# Designing an antibody against an ArsR/SmtB transcription factor

The target was a transcription factor of the ArsR/SmtB family from Minwuia. The site was mostly helical surface, together with a short loop and part of a strand, and the binder was an antibody Fv made of VH and VL domains.

Target sequence: MTAAEAFAALGHESRLAILQFLVECGPEGADASTMSAELSIPWTTLSHHLDHLKRTGLVRAAREGRRLVHTAEFAAVQRLSTFLLRNCCSRQTQTPSQRSEDHGPTPARAHRR

Starting design: VH: QVQLVQSGAEVKKPGSSVKVSCKASGGIFIYDNISWVRQAPGQGLEWMGSIAIRIGNTNYAQKFQGRVTITADESTSTAYMELSSLRSEDTAVYYCARNRRGRFDHWGQGTLVTVSS VL: DIQMTQSPSSVSASVGDRVTITCRASQGNEYTLNWYQQKPGKAPKLLIYAASKLQSGVPSRFSGSGSGTDFTLTISSLQPEDFATYYCQQLGYTITFGQGTKVEIK

Predicted structure:
Amino acid sequence: MTAAEAFAALGHESRLAILQFLVECGPEGADASTMSAELSIPWTTLSHHLDHLKRTGLVRAAREGRRLVHTAEFAAVQRLSTFLLRNCCSRQTQTPSQRSEDHGPTPARAHRR
Amino acid sequence: QVQLVQSGAEVKKPGSSVKVSCKASGGIFIYDNISWVRQAPGQGLEWMGSIAIRIGNTNYAQKFQGRVTITADESTSTAYMELSSLRSEDTAVYYCARNRRGRFDHWGQGTLVTVSS
Amino acid sequence: DIQMTQSPSSVSASVGDRVTITCRASQGNEYTLNWYQQKPGKAPKLLIYAASKLQSGVPSRFSGSGSGTDFTLTISSLQPEDFATYYCQQLGYTITFGQGTKVEIK
Repeated sequence: MTAAEAFAALGHESRLAILQFLVECGPEGADASTMSAELSIPWTTLSHHLDHLKRTGLVRAAREGRRLVHTAEFAAVQRLSTFLLRNCCSRQTQTPSQRSEDHGPTPARAHRR
Repeated sequence: QVQLVQSGAEVKKPGSSVKVSCKASGGIFIYDNISWVRQAPGQGLEWMGSIAIRIGNTNYAQKFQGRVTITADESTSTAYMELSSLRSEDTAVYYCARNRRGRFDHWGQGTLVTVSS
Repeated sequence: DIQMTQSPSSVSASVGDRVTITCRASQGNEYTLNWYQQKPGKAPKLLIYAASKLQSGVPSRFSGSGSGTDFTLTISSLQPEDFATYYCQQLGYTITFGQGTKVEIK
């Protein structure tokens, strides 16, 4: 699953809210009934969104007895954040002339070691 | 230490509207779901509707669809429930409650609304 | 909509008695089941959530069980402060309470 596919899944208001909700729940997660009630999203609509998020790897589900509990995949979410910021500022251009002015290298203050 | 404080008791005439407020403190309001429940004298609890404040979604019980409007004002951390076309059977105590993690963990003190001529 | 039927509608009991209240949903799944206690003039207080989990600060004499459509609240040894009305709640996209069970002093 590509980063583009993951971001496309989050380009929906309800799916973004669901993921944020599950991140806030942490490892305890939540079942679909809790999310449907708290987010006011109909069960069938919520189920479709959860299936989408699971296919992207952003959400995981596990059985706990008769309940299906959903959790956010924190590592997957973190990878998307890292993807966006990778190589930050690597194409930055410095103004060559400003470097030398700053330093008329005034000797460092005495206590600079 | 979440607290929900509701507006005071009201006496209304049939056919009018009432708007009850529910001010939240001690938490982060935009993460809340505020639900409204009423209880007629000597009767049980009846859910009226809810608002998921983060995304602005509302959901109303079928019985009240068309008569109830639930809103929220983030700047004042206050939710509102407005019930229109009041009748005598709408006489009840109206509660707001926070729905969090699959349960109503905090309730307002209740607002008595009396509908009489 | 899911209907919740509680029984009995009232119980006359003594301190120390074991009290059992049942709640039946008209259909299963797509909700979580909670129990509340309400005393006259007061807002309801949460006792049990997710059918069987005890809310923080609630005495361990309260317990919940059940799944699917049939649920039970049990008070193992009734105390004077337990005389109140009890409600089950299904909580899903829509929310429904049982009609209540009043526990009274015998």

Numbering runs sequentially along each chain. Antibody residues are marked VH or VL, and unmarked residues belong to the target. All structures and binding changes here were computational predictions, not experimental observations.

In the starting model, VH N33 and VH N57 hydrogen-bonded to the target backbone along A37 to S40, while VL Y93 lay against the S40–P42 loop. VH R54 formed a salt bridge with E24, and VH R101 formed one with E28. Each trial modified the best design so far, called the parent.

## Trial 1. VL Y93→R

The predicted effect of VL Y93→R, in CDR-L3, was strongly negative. The tyrosine had rested against S40, I41 and P42, whereas the arginine lay against W43. VH N57 also lost its hydrogen bond to the L39 backbone. New bonds from VH N33 and VH S50 to S40 apparently could not compensate, and the parent was retained.

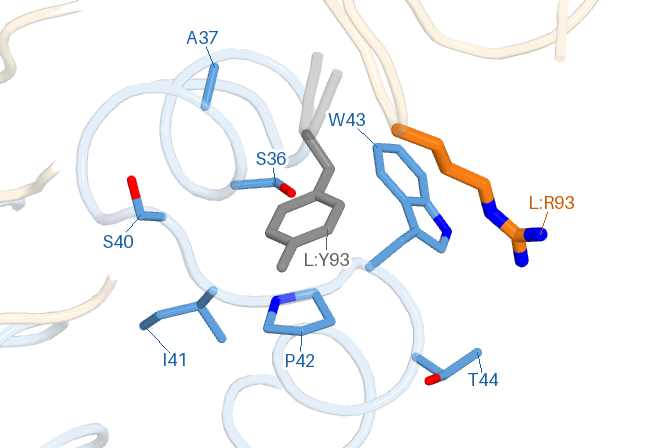
VL Y93→R near S40, I41, P42 and W43, with the old side chain gray, the new one orange and target residues blue. The close-ups each come from a single predicted structure, whose polar contacts are dashed; a bond that most other predictions lack is treated as absent in the text.

## Trial 2. VH N99→L

With VH N99→L in CDR-H3, the design was superior by the score. The asparagine had only grazed A37 and E38, but leucine packed against both, and the backbone of VH G102 gained a hydrogen bond to E38. A nonpolar side chain probably suited the alanine methyl group and the hydrocarbon stem of the glutamate. This variant became the parent.

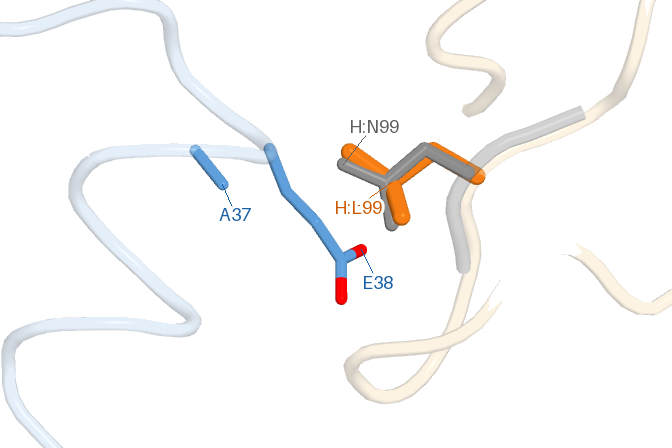
VH N99→L beside A37 and E38.

## Trial 3. VH N33→Q / VL E30→R

Together, VH N33→Q and VL E30→R were expected to hurt binding severely, and they were discarded. The variant could not be placed reliably on the target. In the parent, VL E30 in CDR-L1 only brushed A32 and S33, whereas VH N33 in CDR-H1 packed against E38 and bonded to the backbone of A37 and E38. Glutamine's extra methylene may have misplaced the amide, although the pair did not isolate that effect.

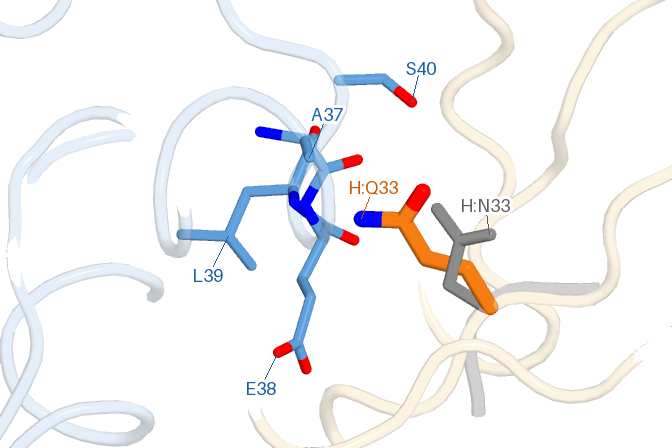
VH N33→Q near A37, E38, L39 and S40, with the variant overlaid on the parent's pose.

## Trial 4. VH G102→Y / VL G92→N

The variant carrying VH G102→Y and VL G92→N was far inferior by the score. In CDR-H3, the tyrosine preserved the backbone bond to E38, packed against T34, and added hydrogen bonds to R67 and the G29 backbone. In CDR-L3, the asparagine remained at the fringe of S33 and A37, much like the glycine.

Despite the added contacts, the pose shifted. One or both glycines may have provided room or flexibility that the loops needed, and both were kept.

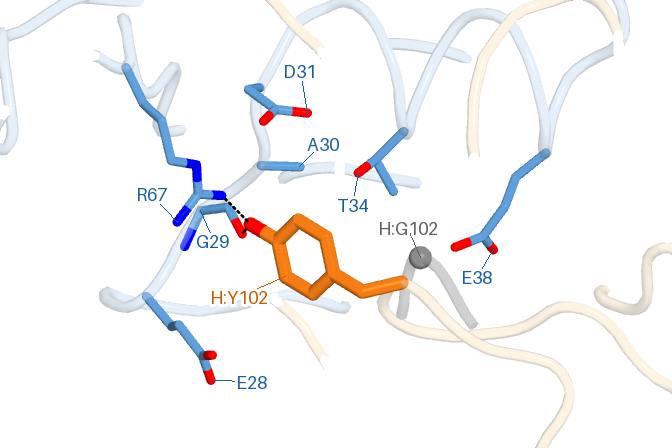
VH G102→Y among G29, T34, E38 and R67.

## Trial 5. VH N57→T / VL T32→I

Combining VH N57→T with VL T32→I had a negative predicted effect. The CDR-H2 asparagine had bonded to the backbone of both L39 and S40. Threonine still lay against S40 but kept only the L39 bond. In CDR-L1, isoleucine turned slight contact with S33 and T34 into real packing. The lost bond plausibly outweighed that gain, and neither substitution was adopted.

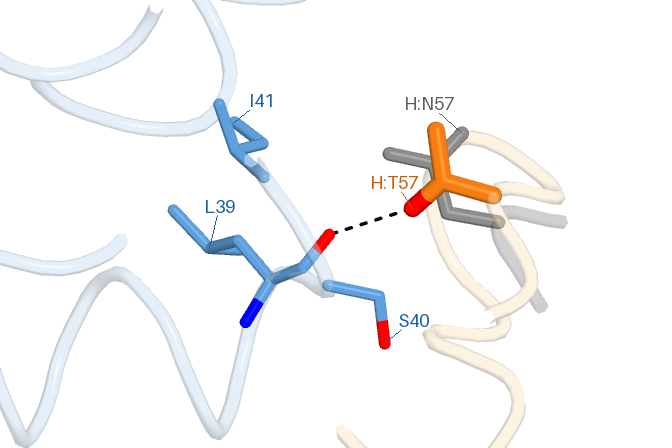
VH N57→T beside L39, S40 and I41.

## Trial 6. VH Y31→I / VL E30→R

The pair VH Y31→I and VL E30→R was expected to help binding, and it gave the new parent. In CDR-H1, isoleucine packed against E24, which the tyrosine had scarcely reached. The VL arginine exchanged the glutamate's faint contacts with A32 and S33 for packing against W43, and aromatic rings are often good partners for arginine.

Either substitution, or both, could have supplied the gain. The result also made VH N33→Q the likelier cause of the loss in trial 3.

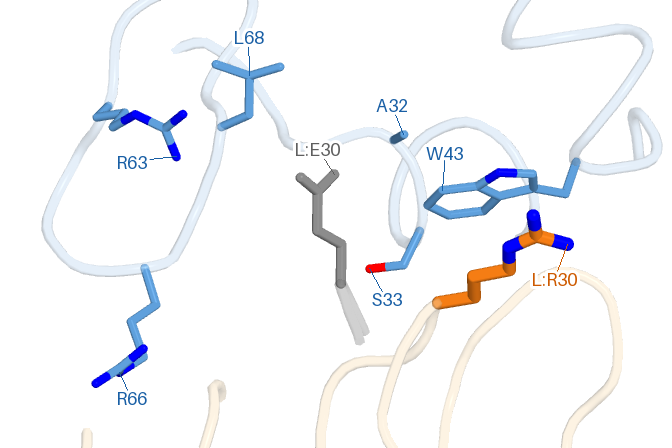
VL E30→R with A32, S33, W43 and nearby target residues.

## Trial 7. VH S50→Y / VH R101→K

A large negative effect was predicted for VH S50→Y with VH R101→K, so the parent stood. No dependable pose emerged. VH S50 in CDR-H2 had lightly touched S40, and a tyrosine may have been too bulky there. VH R101 in CDR-H3 now bonded to E38 through its backbone, its initial salt bridge no longer evident. Lysine preserved the charge but not the shape, and the two effects could not be separated.

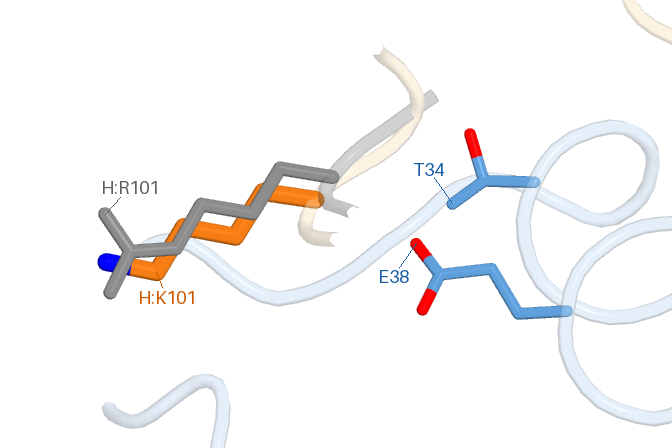
VH R101→K near T34 and E38.

## Trial 8. VH N33→L / VH R101→F

Introducing VH N33→L and VH R101→F left the design greatly inferior by the score, and it was set aside. Both original residues had hydrogen-bonded to E38, and the variant had no trustworthy pose. Leucine resembles asparagine in size but cannot make its side-chain hydrogen bonds, while phenylalanine removed a positive charge near an acidic surface. Either could have been damaging.

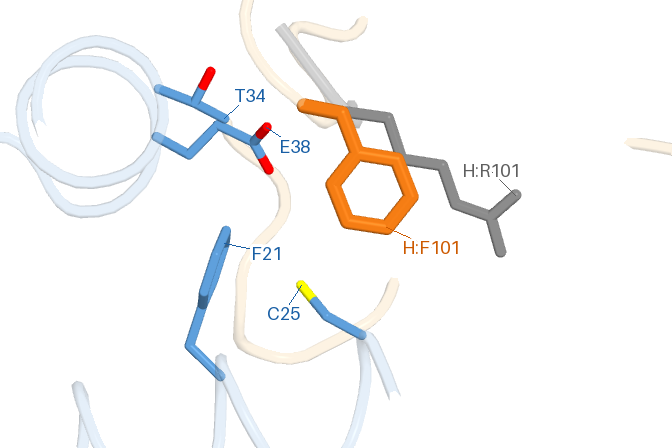
VH R101→F near F21, C25, T34 and E38, with the variant overlaid on the parent's pose.

## Trial 9. VH N57→S / VL Y31→L

VH N57→S and VL Y31→L were jointly expected to hurt binding badly and were not kept. The model could not settle on a binding position. VL Y31 in CDR-L1 had only skimmed S33, so suspicion fell mainly on the serine, which was probably too short to reproduce the asparagine's bonds to L39 and S40.

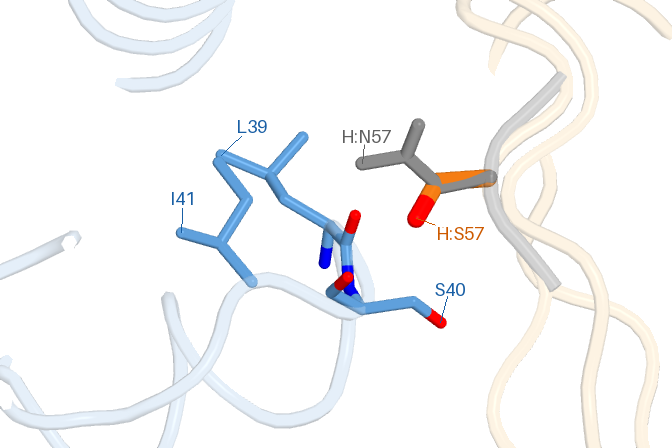
VH N57→S beside L39, S40 and I41, with the variant overlaid on the parent's pose.

## Trial 10. VH N33→A

On its own, VH N33→A had a strongly negative predicted effect and was rejected. Alanine lost the bonds to the A37 and E38 backbone, leaving only a glancing contact with E38, and the pose moved. Together with the glutamine and leucine variants, this suggested that the position needed both the amide and the exact reach of asparagine.

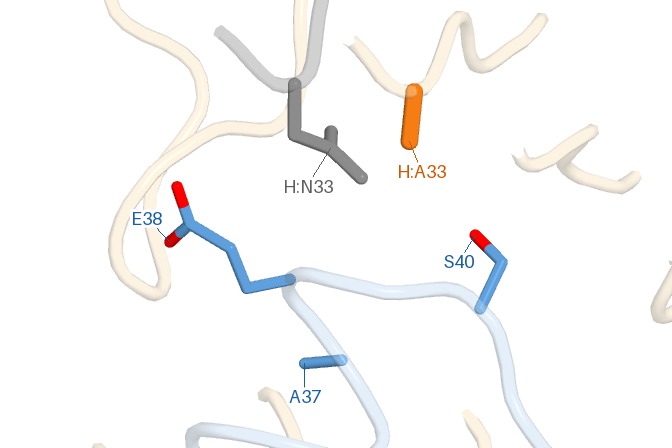
VH N33→A near A37, E38 and S40.

## Trial 11. VH R101→F

By the score, VH R101→F alone was far inferior to the parent, which was retained. The backbone bond to E38 survived, so the contacts did not explain the loss. Arginine may have contributed longer-range attraction or supported the loop's shape. Charge might not be the whole explanation, since the lysine variant also fared poorly, albeit with a second substitution.

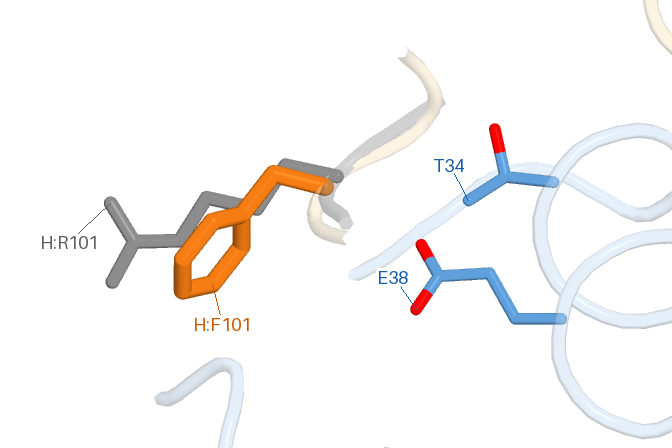
VH R101→F beside T34 and E38.

## Trial 12. VH N57→T

As a single substitution, VH N57→T was expected to hurt binding greatly, and it was dropped. Where asparagine had bonded to L39 and S40, threonine yielded no reliable pose. The loss exceeded that in trial 5, but both the parent and the accompanying substitution differed. Both trials suggested that a short hydroxyl side chain could not replace this amide.

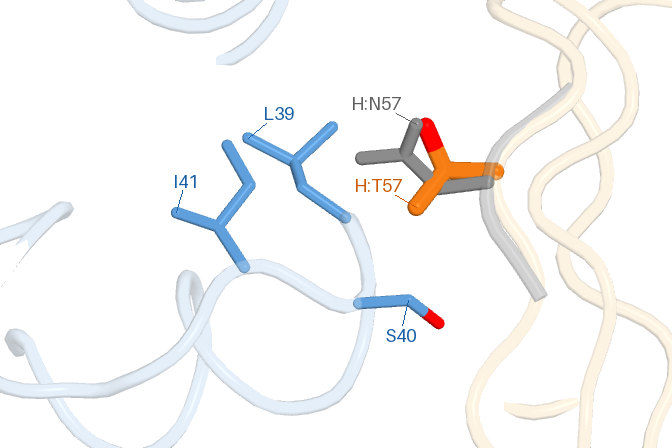
VH N57→T near L39, S40 and I41, with the variant overlaid on the parent's pose.

## Trial 13. VL Y93→Q

The predicted effect of VL Y93→Q was roughly neutral, and the parent was unchanged. Glutamine gave up packing against S40 and I41 but held on to P42 and bonded to the W43 backbone. Elsewhere, the framework residue VL S67 gained contact with R66, while VH G102 lost its bond to E38. Gains and losses apparently balanced, so an aromatic ring was not essential here.

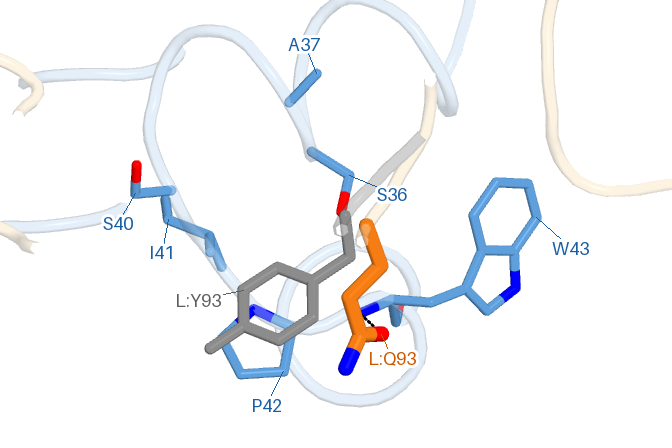
VL Y93→Q alongside S40, I41, P42 and W43.

## Trial 14. VL Y93→R

Made in the current parent, VL Y93→R was again far inferior by the score and was discarded. Arginine left the S40–P42 loop for W43, and added packing of VH I55 against E13 and I41 did not rescue the design. Tyrosine and glutamine both touched P42, which suggested that losing this contact, or introducing a charge, was costly.

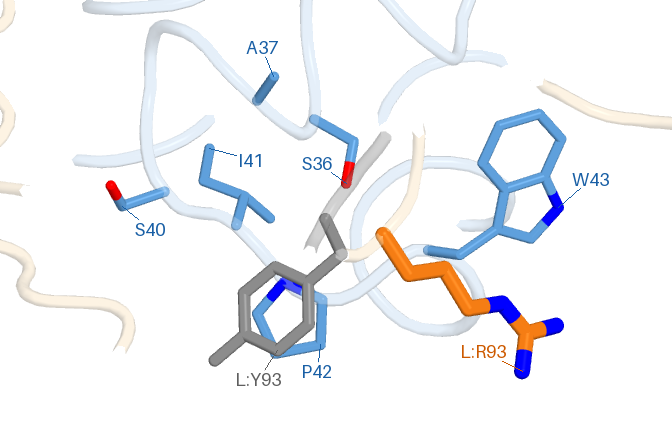
VL Y93→R near S40, I41, P42 and W43.

## Trial 15. VH L99→D

For VH L99→D, the predicted effect was severely negative, and leucine was kept. The packing against A37 and E38 gave way to a model with no credible pose. Aspartate would probably have been repelled by E38, and its charge would have been costly to bury. The order of leucine, then asparagine, then aspartate fitted a preference for a nonpolar side chain.

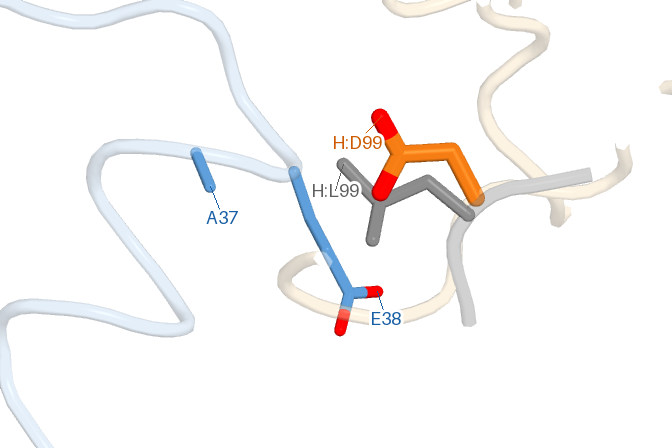
VH L99→D beside A37 and E38, with the variant overlaid on the parent's pose.

## The final design

The best design was the one from trial 6, carrying VH Y31→I / VH N99→L / VL E30→R. It was far superior to the starting design by the score, and its interface was modelled with confidence.

Final design: VH: QVQLVQSGAEVKKPGSSVKVSCKASGGIFIIDNISWVRQAPGQGLEWMGSIAIRIGNTNYAQKFQGRVTITADESTSTAYMELSSLRSEDTAVYYCARLRRGRFDHWGQGTLVTVSS VL: DIQMTQSPSSVSASVGDRVTITCRASQGNRYTLNWYQQKPGKAPKLLIYAASKLQSGVPSRFSGSGSGTDFTLTISSLQPEDFATYYCQQLGYTITFGQGTKVEIK

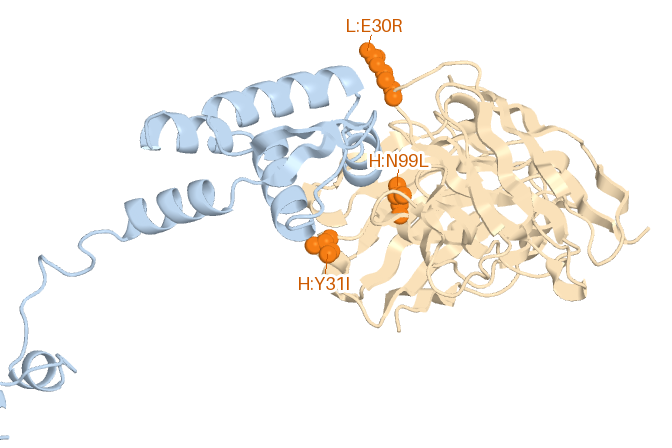
The final complex, with the target pale blue, the antibody pale orange and side chains that differ from the start shown as orange spheres.

## What the target wants from a binder

The predictions favored an interface centered on A37 to S40. Asparagines at VH 33 and VH 57 bonded to the target backbone there, and no replacement tried matched them. Leucine at VH 99 covered A37 and E38, while the backbones of VH R101 and VH G102 bonded to E38. Arginine was preferred at VH 101 for reasons that remained unclear.

At the edges, the models favored VH I31 against E24 and VL R30 against W43, taken as a pair, and tyrosine or glutamine at VL 93 against P42. The salt bridge from VH R54 to E24 persisted but was never tested, nor was the potentially repulsive approach of VL K53 to R67.

The predictions argued against a negative charge at VH 99, arginine at VL 93 and phenylalanine at VH 101. Less firmly, they disfavored larger side chains at VH 50, VH 102 and VL 92, which were tried only in pairs. Overall, they favored adding packing where contact was slight while preserving the central hydrogen bonds.